Shaping a minibinder against a bacterial YdhG-like domain-containing protein

The site on this bacterial YdhG-like domain-containing protein posed a problem of mixed chemistry. Its aromatic rings and methionines offered surface to bury, but lay among polar and positively charged groups that need partners when they lose contact with water. All structures and outcomes described here were computed with a model and remain unverified by measurement.

Target sequence: MQYDANSPEAYMEMIPEDRKAAMSRLRDTFLQHLPKGFEEGMSYGMIGYVVPHSIYPDGYHCNPKQALPFISIASQKNFIALYHMGIYADPALLNWFQTEYAIRVPVKLDMGKSCIRFKKTEHIPFDLLAELAGKMRVEDWIQLYEKNYKR

Starting 90-residue binder, the first baseline: MSKEARREIRELLEERLRNAKDGGWDEDYDEIPEELEEIFEKHGPYSDIFYAYPISMQSYNFLDKFIDAIEAKDKREARRLIDEFLDALD

Modelled complex:
Amino acid sequence: MQYDANSPEAYMEMIPEDRKAAMSRLRDTFLQHLPKGFEEGMSYGMIGYVVPHSIYPDGYHCNPKQALPFISIASQKNFIALYHMGIYADPALLNWFQTEYAIRVPVKLDMGKSCIRFKKTEHIPFDLLAELAGKMRVEDWIQLYEKNYKR
Amino acid sequence: MSKEARREIRELLEERLRNAKDGGWDEDYDEIPEELEEIFEKHGPYSDIFYAYPISMQSYNFLDKFIDAIEAKDKREARRLIDEFLDALD
Repeated sequence: MQYDANSPEAYMEMIPEDRKAAMSRLRDTFLQHLPKGFEEGMSYGMIGYVVPHSIYPDGYHCNPKQALPFISIASQKNFIALYHMGIYADPALLNWFQTEYAIRVPVKLDMGKSCIRFKKTEHIPFDLLAELAGKMRVEDWIQLYEKNYKR
Repeated sequence: MSKEARREIRELLEERLRNAKDGGWDEDYDEIPEELEEIFEKHGPYSDIFYAYPISMQSYNFLDKFIDAIEAKDKREARRLIDEFLDALD
């Protein structure tokens, strides 16, 4: 589901009413727990948390005019999507997240090759996502990104 | 996007349109986006998750409209959506 929104606030106005509480709480979680340097904005039609060009001038290799993405959230037709770009390139972080998810959440983790899907908003593990948000500083993400992009 | 990747994606989507049952879509919602990711991985440079990220979002936006068209039995609209999606990937 794509919304023609030019700010996170506009995006929140456009999504279905039954998605607003969960999406608002996800925004609060990332705004409170992301290390300094990440900025909230719109990225590829989603609410995104990015490394701004002021910190990483090269931007995103797929489109350098876009700031380097880190995390994005979207209200899709059938689920809330979470994109965490670093988790797929960090085996220890991935294993930690999968293990903790299985302990804390009563349903199986729905994770594809590029996104995590929350089909029921009552199963979103906000505390675990807060911990995940704090796991990688801006400098660590840039180093991981460059290592994997340049391979 | 390579010509080979574009051809494979079109063939996938047109086959699913042809195979759609009367009464609508019967496949898992994530199946097509995951198959698209496999096609992109196969035809590099899309083997890197850092490149596949915006394509994943476009795939779900397309899929929502595609399923709606199929459930409405509007195969002309479904085919138009395939063309629009492939054009957007360039």

With D30E, Y60H and N61Q, the binder was predicted to grip the target far worse. In the baseline, Asp30 on helix 2 formed salt bridges with target Arg117 and Lys119, while on helix 3 Tyr60 rested against target Phe79 and Asn61 hydrogen-bonded to the target's N-terminus. The variant could not be placed reliably, leaving the cause open.

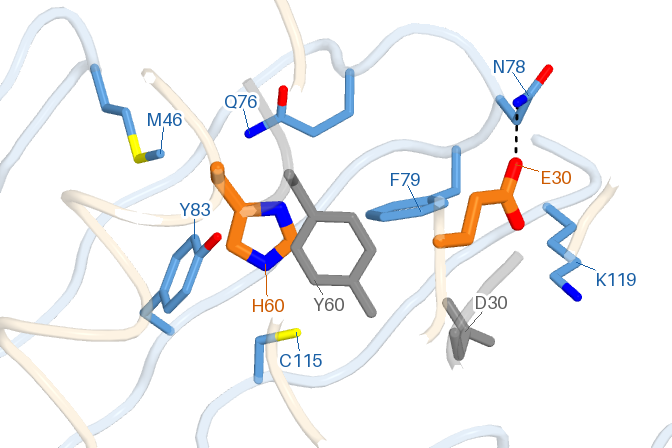
Binder mutations Y60H and D30E, with old side chains gray, new ones orange, and target residues including Phe79 and Lys119 blue. Dashes in these pictures mark polar contacts in a single prediction; the discussion ignores those that don't recur across predictions.

The computed outcome of W25F, K65R and D83E was a loss of binding. The original residues, on helices 2, 3 and 4, had no lasting target contacts, and the variant's placement was uncertain, so contacts offered no explanation.

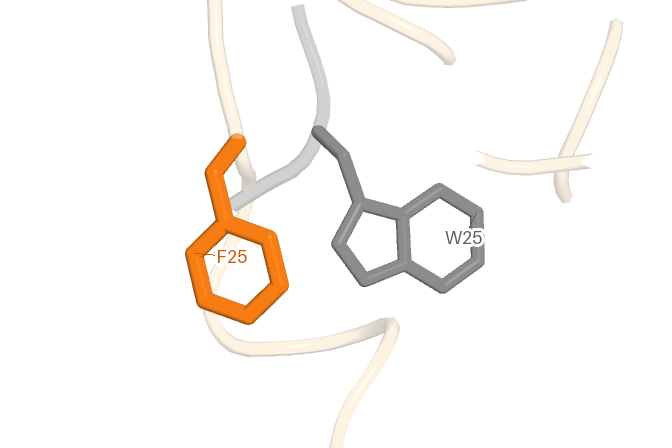
Binder mutation W25F, overlaid on the baseline pose, with no target residue close enough to draw.

Combining Y29Q, M57K and Y60D was likely a large setback. Binder Tyr29 and Tyr60 had both leaned on target Phe79, and binder Met57 on target Met46. No dependable pose emerged, but putting polar and charged groups against these nonpolar partners was plausibly costly.

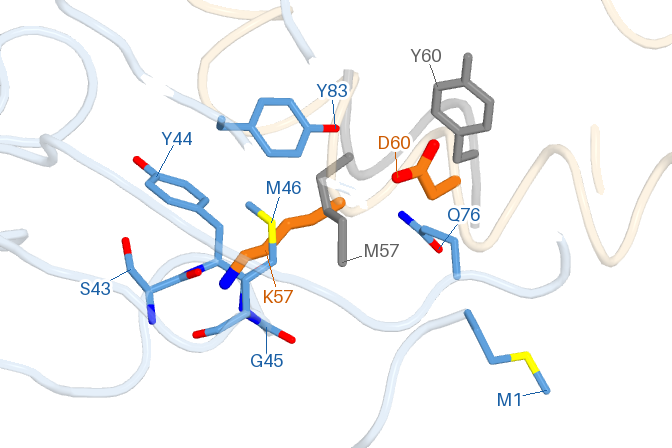
Binder mutations Y60D and M57K, overlaid on the baseline pose, with target Tyr44, Met46 and Tyr83.

Through D30E, F50L and D64E, predicted affinity fell sharply. Binder Phe50 had nestled against target Met85, Trp141 and Tyr145, and binder Asp64 had met target Met1 and Lys77. Losing the ring or lengthening either acid might have spoiled the fit, but the variant's pose was too uncertain to tell.

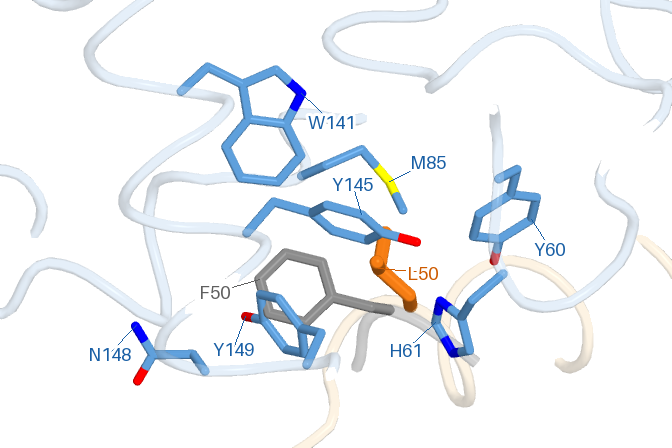
Binder mutation F50L with target Met85, Trp141 and Tyr145.

With E38D, I49L and F50Q, the modelled grip stayed about the same, and the baseline was kept. Binder Asp38 gained a salt bridge to target Lys113, residue 49 shifted from target Tyr88 to Tyr149, and binder Gln50 hydrogen-bonded to target His61. These contacts may have offset the lost aromatic packing.

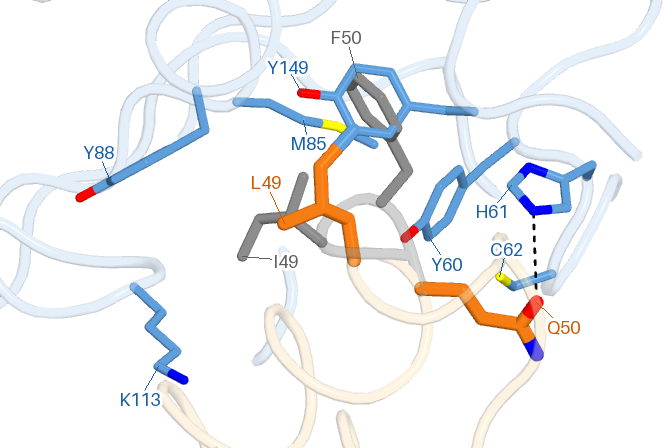
Binder mutations F50Q and I49L with target His61, Cys62, Tyr88 and Tyr149.

The predicted outcome of P54D, S59A and K65R, all on helix 3, was a gain in binding, and this variant became the baseline. Binder Pro54 had lain against target Tyr44, whereas Asp54 touched and hydrogen-bonded to target Tyr60. A carboxylate suits a tyrosine hydroxyl, making this a plausible, though unisolated, cause. Binder Ala59 made no steady contact, and Arg65 only grazed the target's N-terminus.

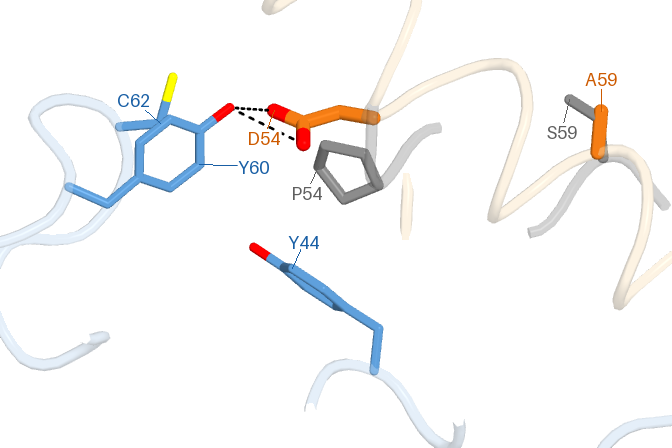
Binder mutations P54D and S59A with target Tyr44, Tyr60 and Cys62.

The set E37K, R65Q and E71Q was likely a major setback. Binder Gln65 gained a hydrogen bond to target Gln2, but neutralizing binder Glu71 removed its salt bridge to target Lys77, and binder Lys37 found no partner. Giving up acids near target lysines probably weakened the electrostatic match.

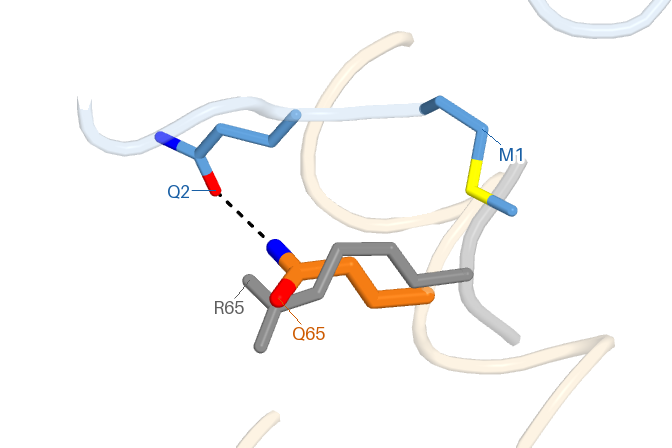
Binder mutation R65Q with target Met1 and Gln2.

When the binder was modified through Y53F, D54I and R65K, its computed affinity fell steeply. Binder Tyr53 had sat among target Tyr44, Pro69, Tyr83 and Met85, hydrogen-bonding to Ser72. Phenylalanine lacked that bond and met target Met85 and Tyr88. Binder Ile54 touched target Tyr44 and Tyr60 without a hydrogen bond, suggesting that packing alone served this patch poorly.

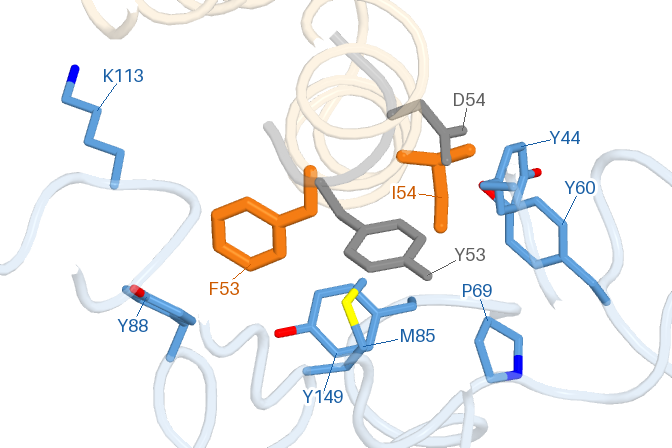
Binder mutations Y53F and D54I with target Tyr44, Tyr60, Met85 and Tyr88.

With P33G, S56T and Q58L, the binder was expected to grip far better, and all were carried forward. On helix 3, Ser56 had hydrogen-bonded to target Ser114; threonine, with its extra methyl, instead packed against target Tyr83 and Ser114. Binder Gly33 and Leu58 had no steady contacts, yet binder Asp26 and Asp30 gained hydrogen bonds to target Asn78. Removing the proline may have let helix 2 settle differently, though the contributions could not be separated.

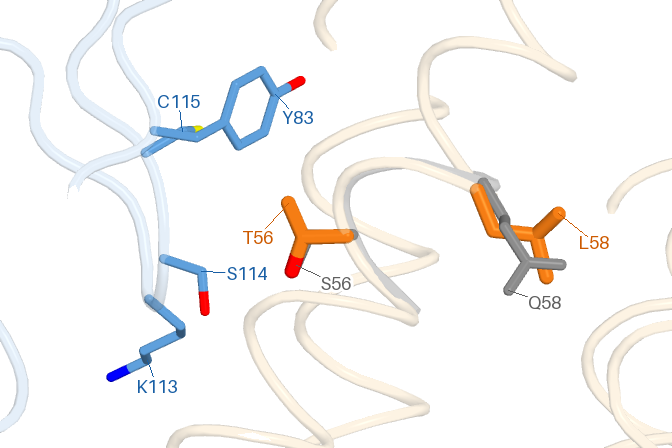
Binder mutations S56T and Q58L with target Tyr83, Ser114 and Cys115.

The modelled outcome of Y29W, M57Y and D68H was a large loss of binding. Binder Trp29 gave up target Asn78 and Phe79, binder Tyr57 gave up target Met46 and Tyr83, and the salt bridge from binder Asp68 to target Lys77 vanished. The bulkier rings apparently fitted less well.

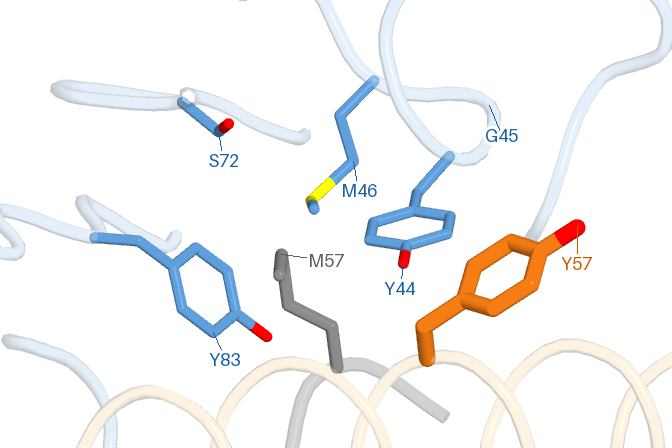
Binder mutation M57Y with target Tyr44, Met46 and Tyr83.

Together, Y29H, D54Q and I67Y were likely a severe setback. Binder His29 hydrogen-bonded to target Asn78 but left Lys77 and Phe79. Where binder Asp54 had bonded to both target Tyr44 and Tyr60, glutamine bonded only to Tyr44, perhaps bridging them less well than a carboxylate. Binder residue 67 stayed against target Lys77.

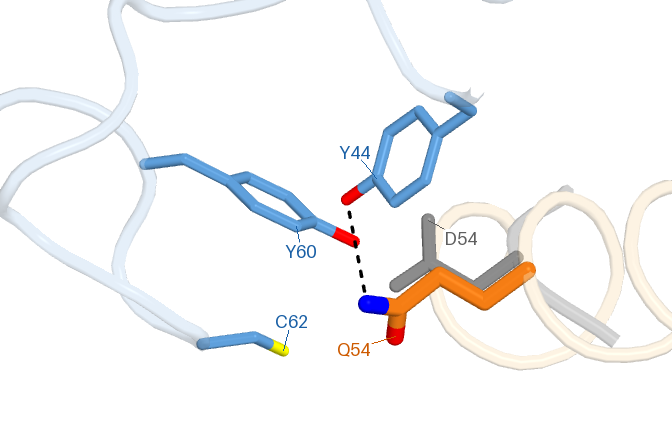
Binder mutation D54Q with target Tyr44, Tyr60 and Cys62.

Through Y29H, A52Y and Y60L, predicted affinity dropped greatly. Binder His29 merely brushed target Asn78 and Phe79, and binder Leu60 met target Tyr83 instead of Phe79. Binder Tyr52 reached target Lys113 but lacked alanine's backbone hydrogen bond to target Ser114. Uncovering Phe79 may have contributed.

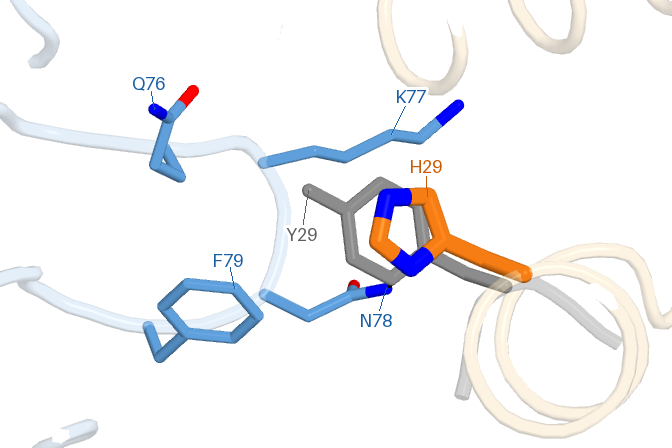
Binder mutation Y29H with target Lys77, Asn78 and Phe79.

With Y46F, F50Y and M57F, the computed grip was far worse. Binder Phe46, in a loop, and Phe57 kept their predecessors' partners, while binder Tyr50 lost target Asn148 and Tyr149. Hydrogen bonds to target Asn78, Ser114 and Tyr44 also disappeared, suggesting that added bulk had shifted the interface.

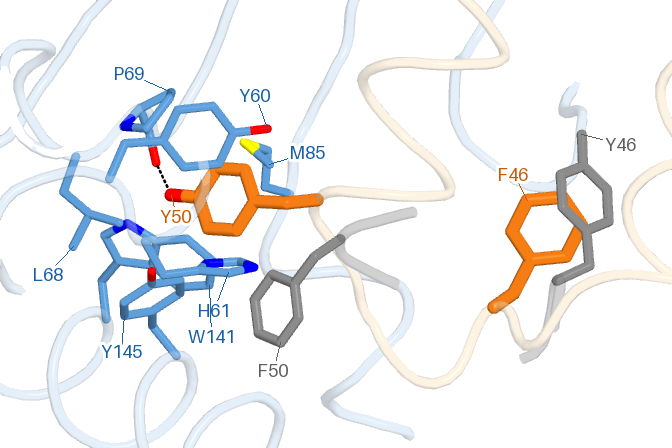
Binder mutations F50Y and Y46F with target Tyr60, His61, Met85 and Tyr145.

The predicted outcome of W25F, P45L and S47D was a gain in binding, giving a new baseline. Neither position 25 on helix 2 nor loop positions 45 and 47 steadily touched the target, before or after. Binder Thr56 gained target Cys115 and binder Ile49 lost target Tyr88, which hardly explained the result; the effect may have been indirect.

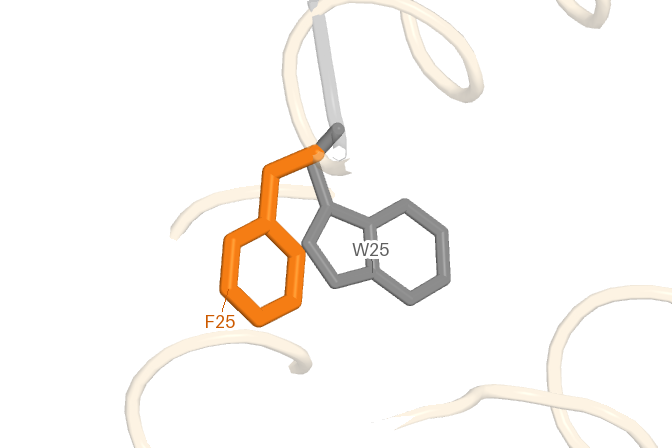
Binder mutation W25F, with no target residue near enough to draw.

Introducing M57A, Y60Q and D64N was likely a large setback. Binder Ala57 no longer reached target Met46 or Tyr83. Binder Gln60 exchanged a hydrogen bond to target Arg117 for bonds to Gln76 and Tyr83, and binder Asn64 let go of target Met1. The new polar contacts apparently could not repay these losses.

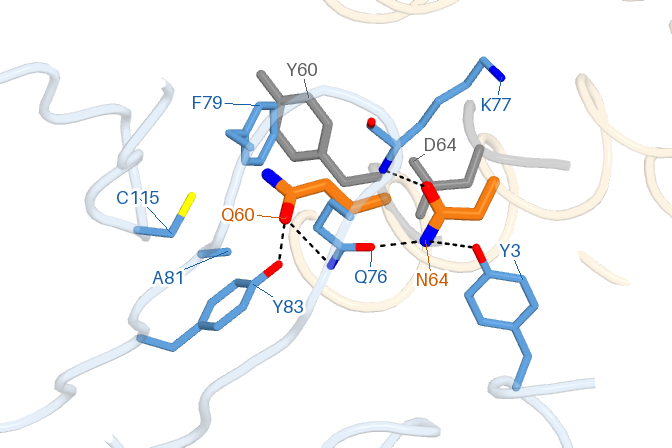
Binder mutations D64N and Y60Q with target Gln76, Lys77, Phe79 and Tyr83.

When the binder was altered through A52D, D64E and E71K, its modelled affinity fell sharply. Binder Lys71 put a like charge beside target Lys77 in place of a salt bridge, a probable penalty. Binder Glu64 lost target Gln76, and although binder Asp52 engaged target Lys113 and Ser114, binder Phe50 and Tyr53 lost backbone hydrogen bonds.

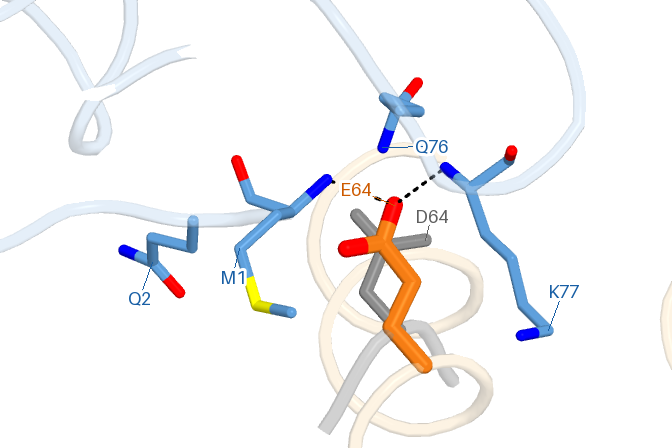
Binder mutation D64E with target Met1, Gln2, Gln76 and Lys77.

The best design carried W25F, P33G, P45L, S47D, P54D, S56T, Q58L, S59A and K65R, and was predicted to bind far better than the start, with a confidently modelled interface.

Final sequence: MSKEARREIRELLEERLRNAKDGGFDEDYDEIGEELEEIFEKHGLYDDIFYAYDITMLAYNFLDRFIDAIEAKDKREARRLIDEFLDALD

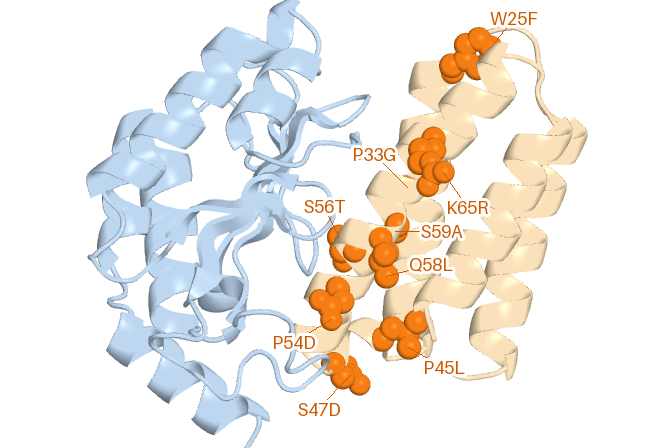
The final complex, with the target pale blue, the binder pale orange and side chains that differ from the start as orange spheres.

Because mutations came in groups, preferences at single positions remained inferences. The predictions favored an interface carried by binder helix 3: tyrosine at 53 to pack and hydrogen-bond to target Ser72, aspartate at 54 between target Tyr44 and Tyr60, threonine at 56 against target Tyr83, and flexible methionine at 57 against target Met46. Phenylalanine at binder position 50 fitted beside target Met85 and Tyr145, although glutamine was tolerated in one combination.

Around that core, they favored binder tyrosines at 29 and 60 against target Phe79, a short acid at 64 beside target Gln76, and acids at 30, 37, 41, 68 and 71 facing the target's lysines and Arg117. They disfavored variants that neutralized or reversed those acids, replaced the tyrosines at 29 or 60, put rings or alanine at 57, or stripped the hydrogen-bonding groups from 53 and 54.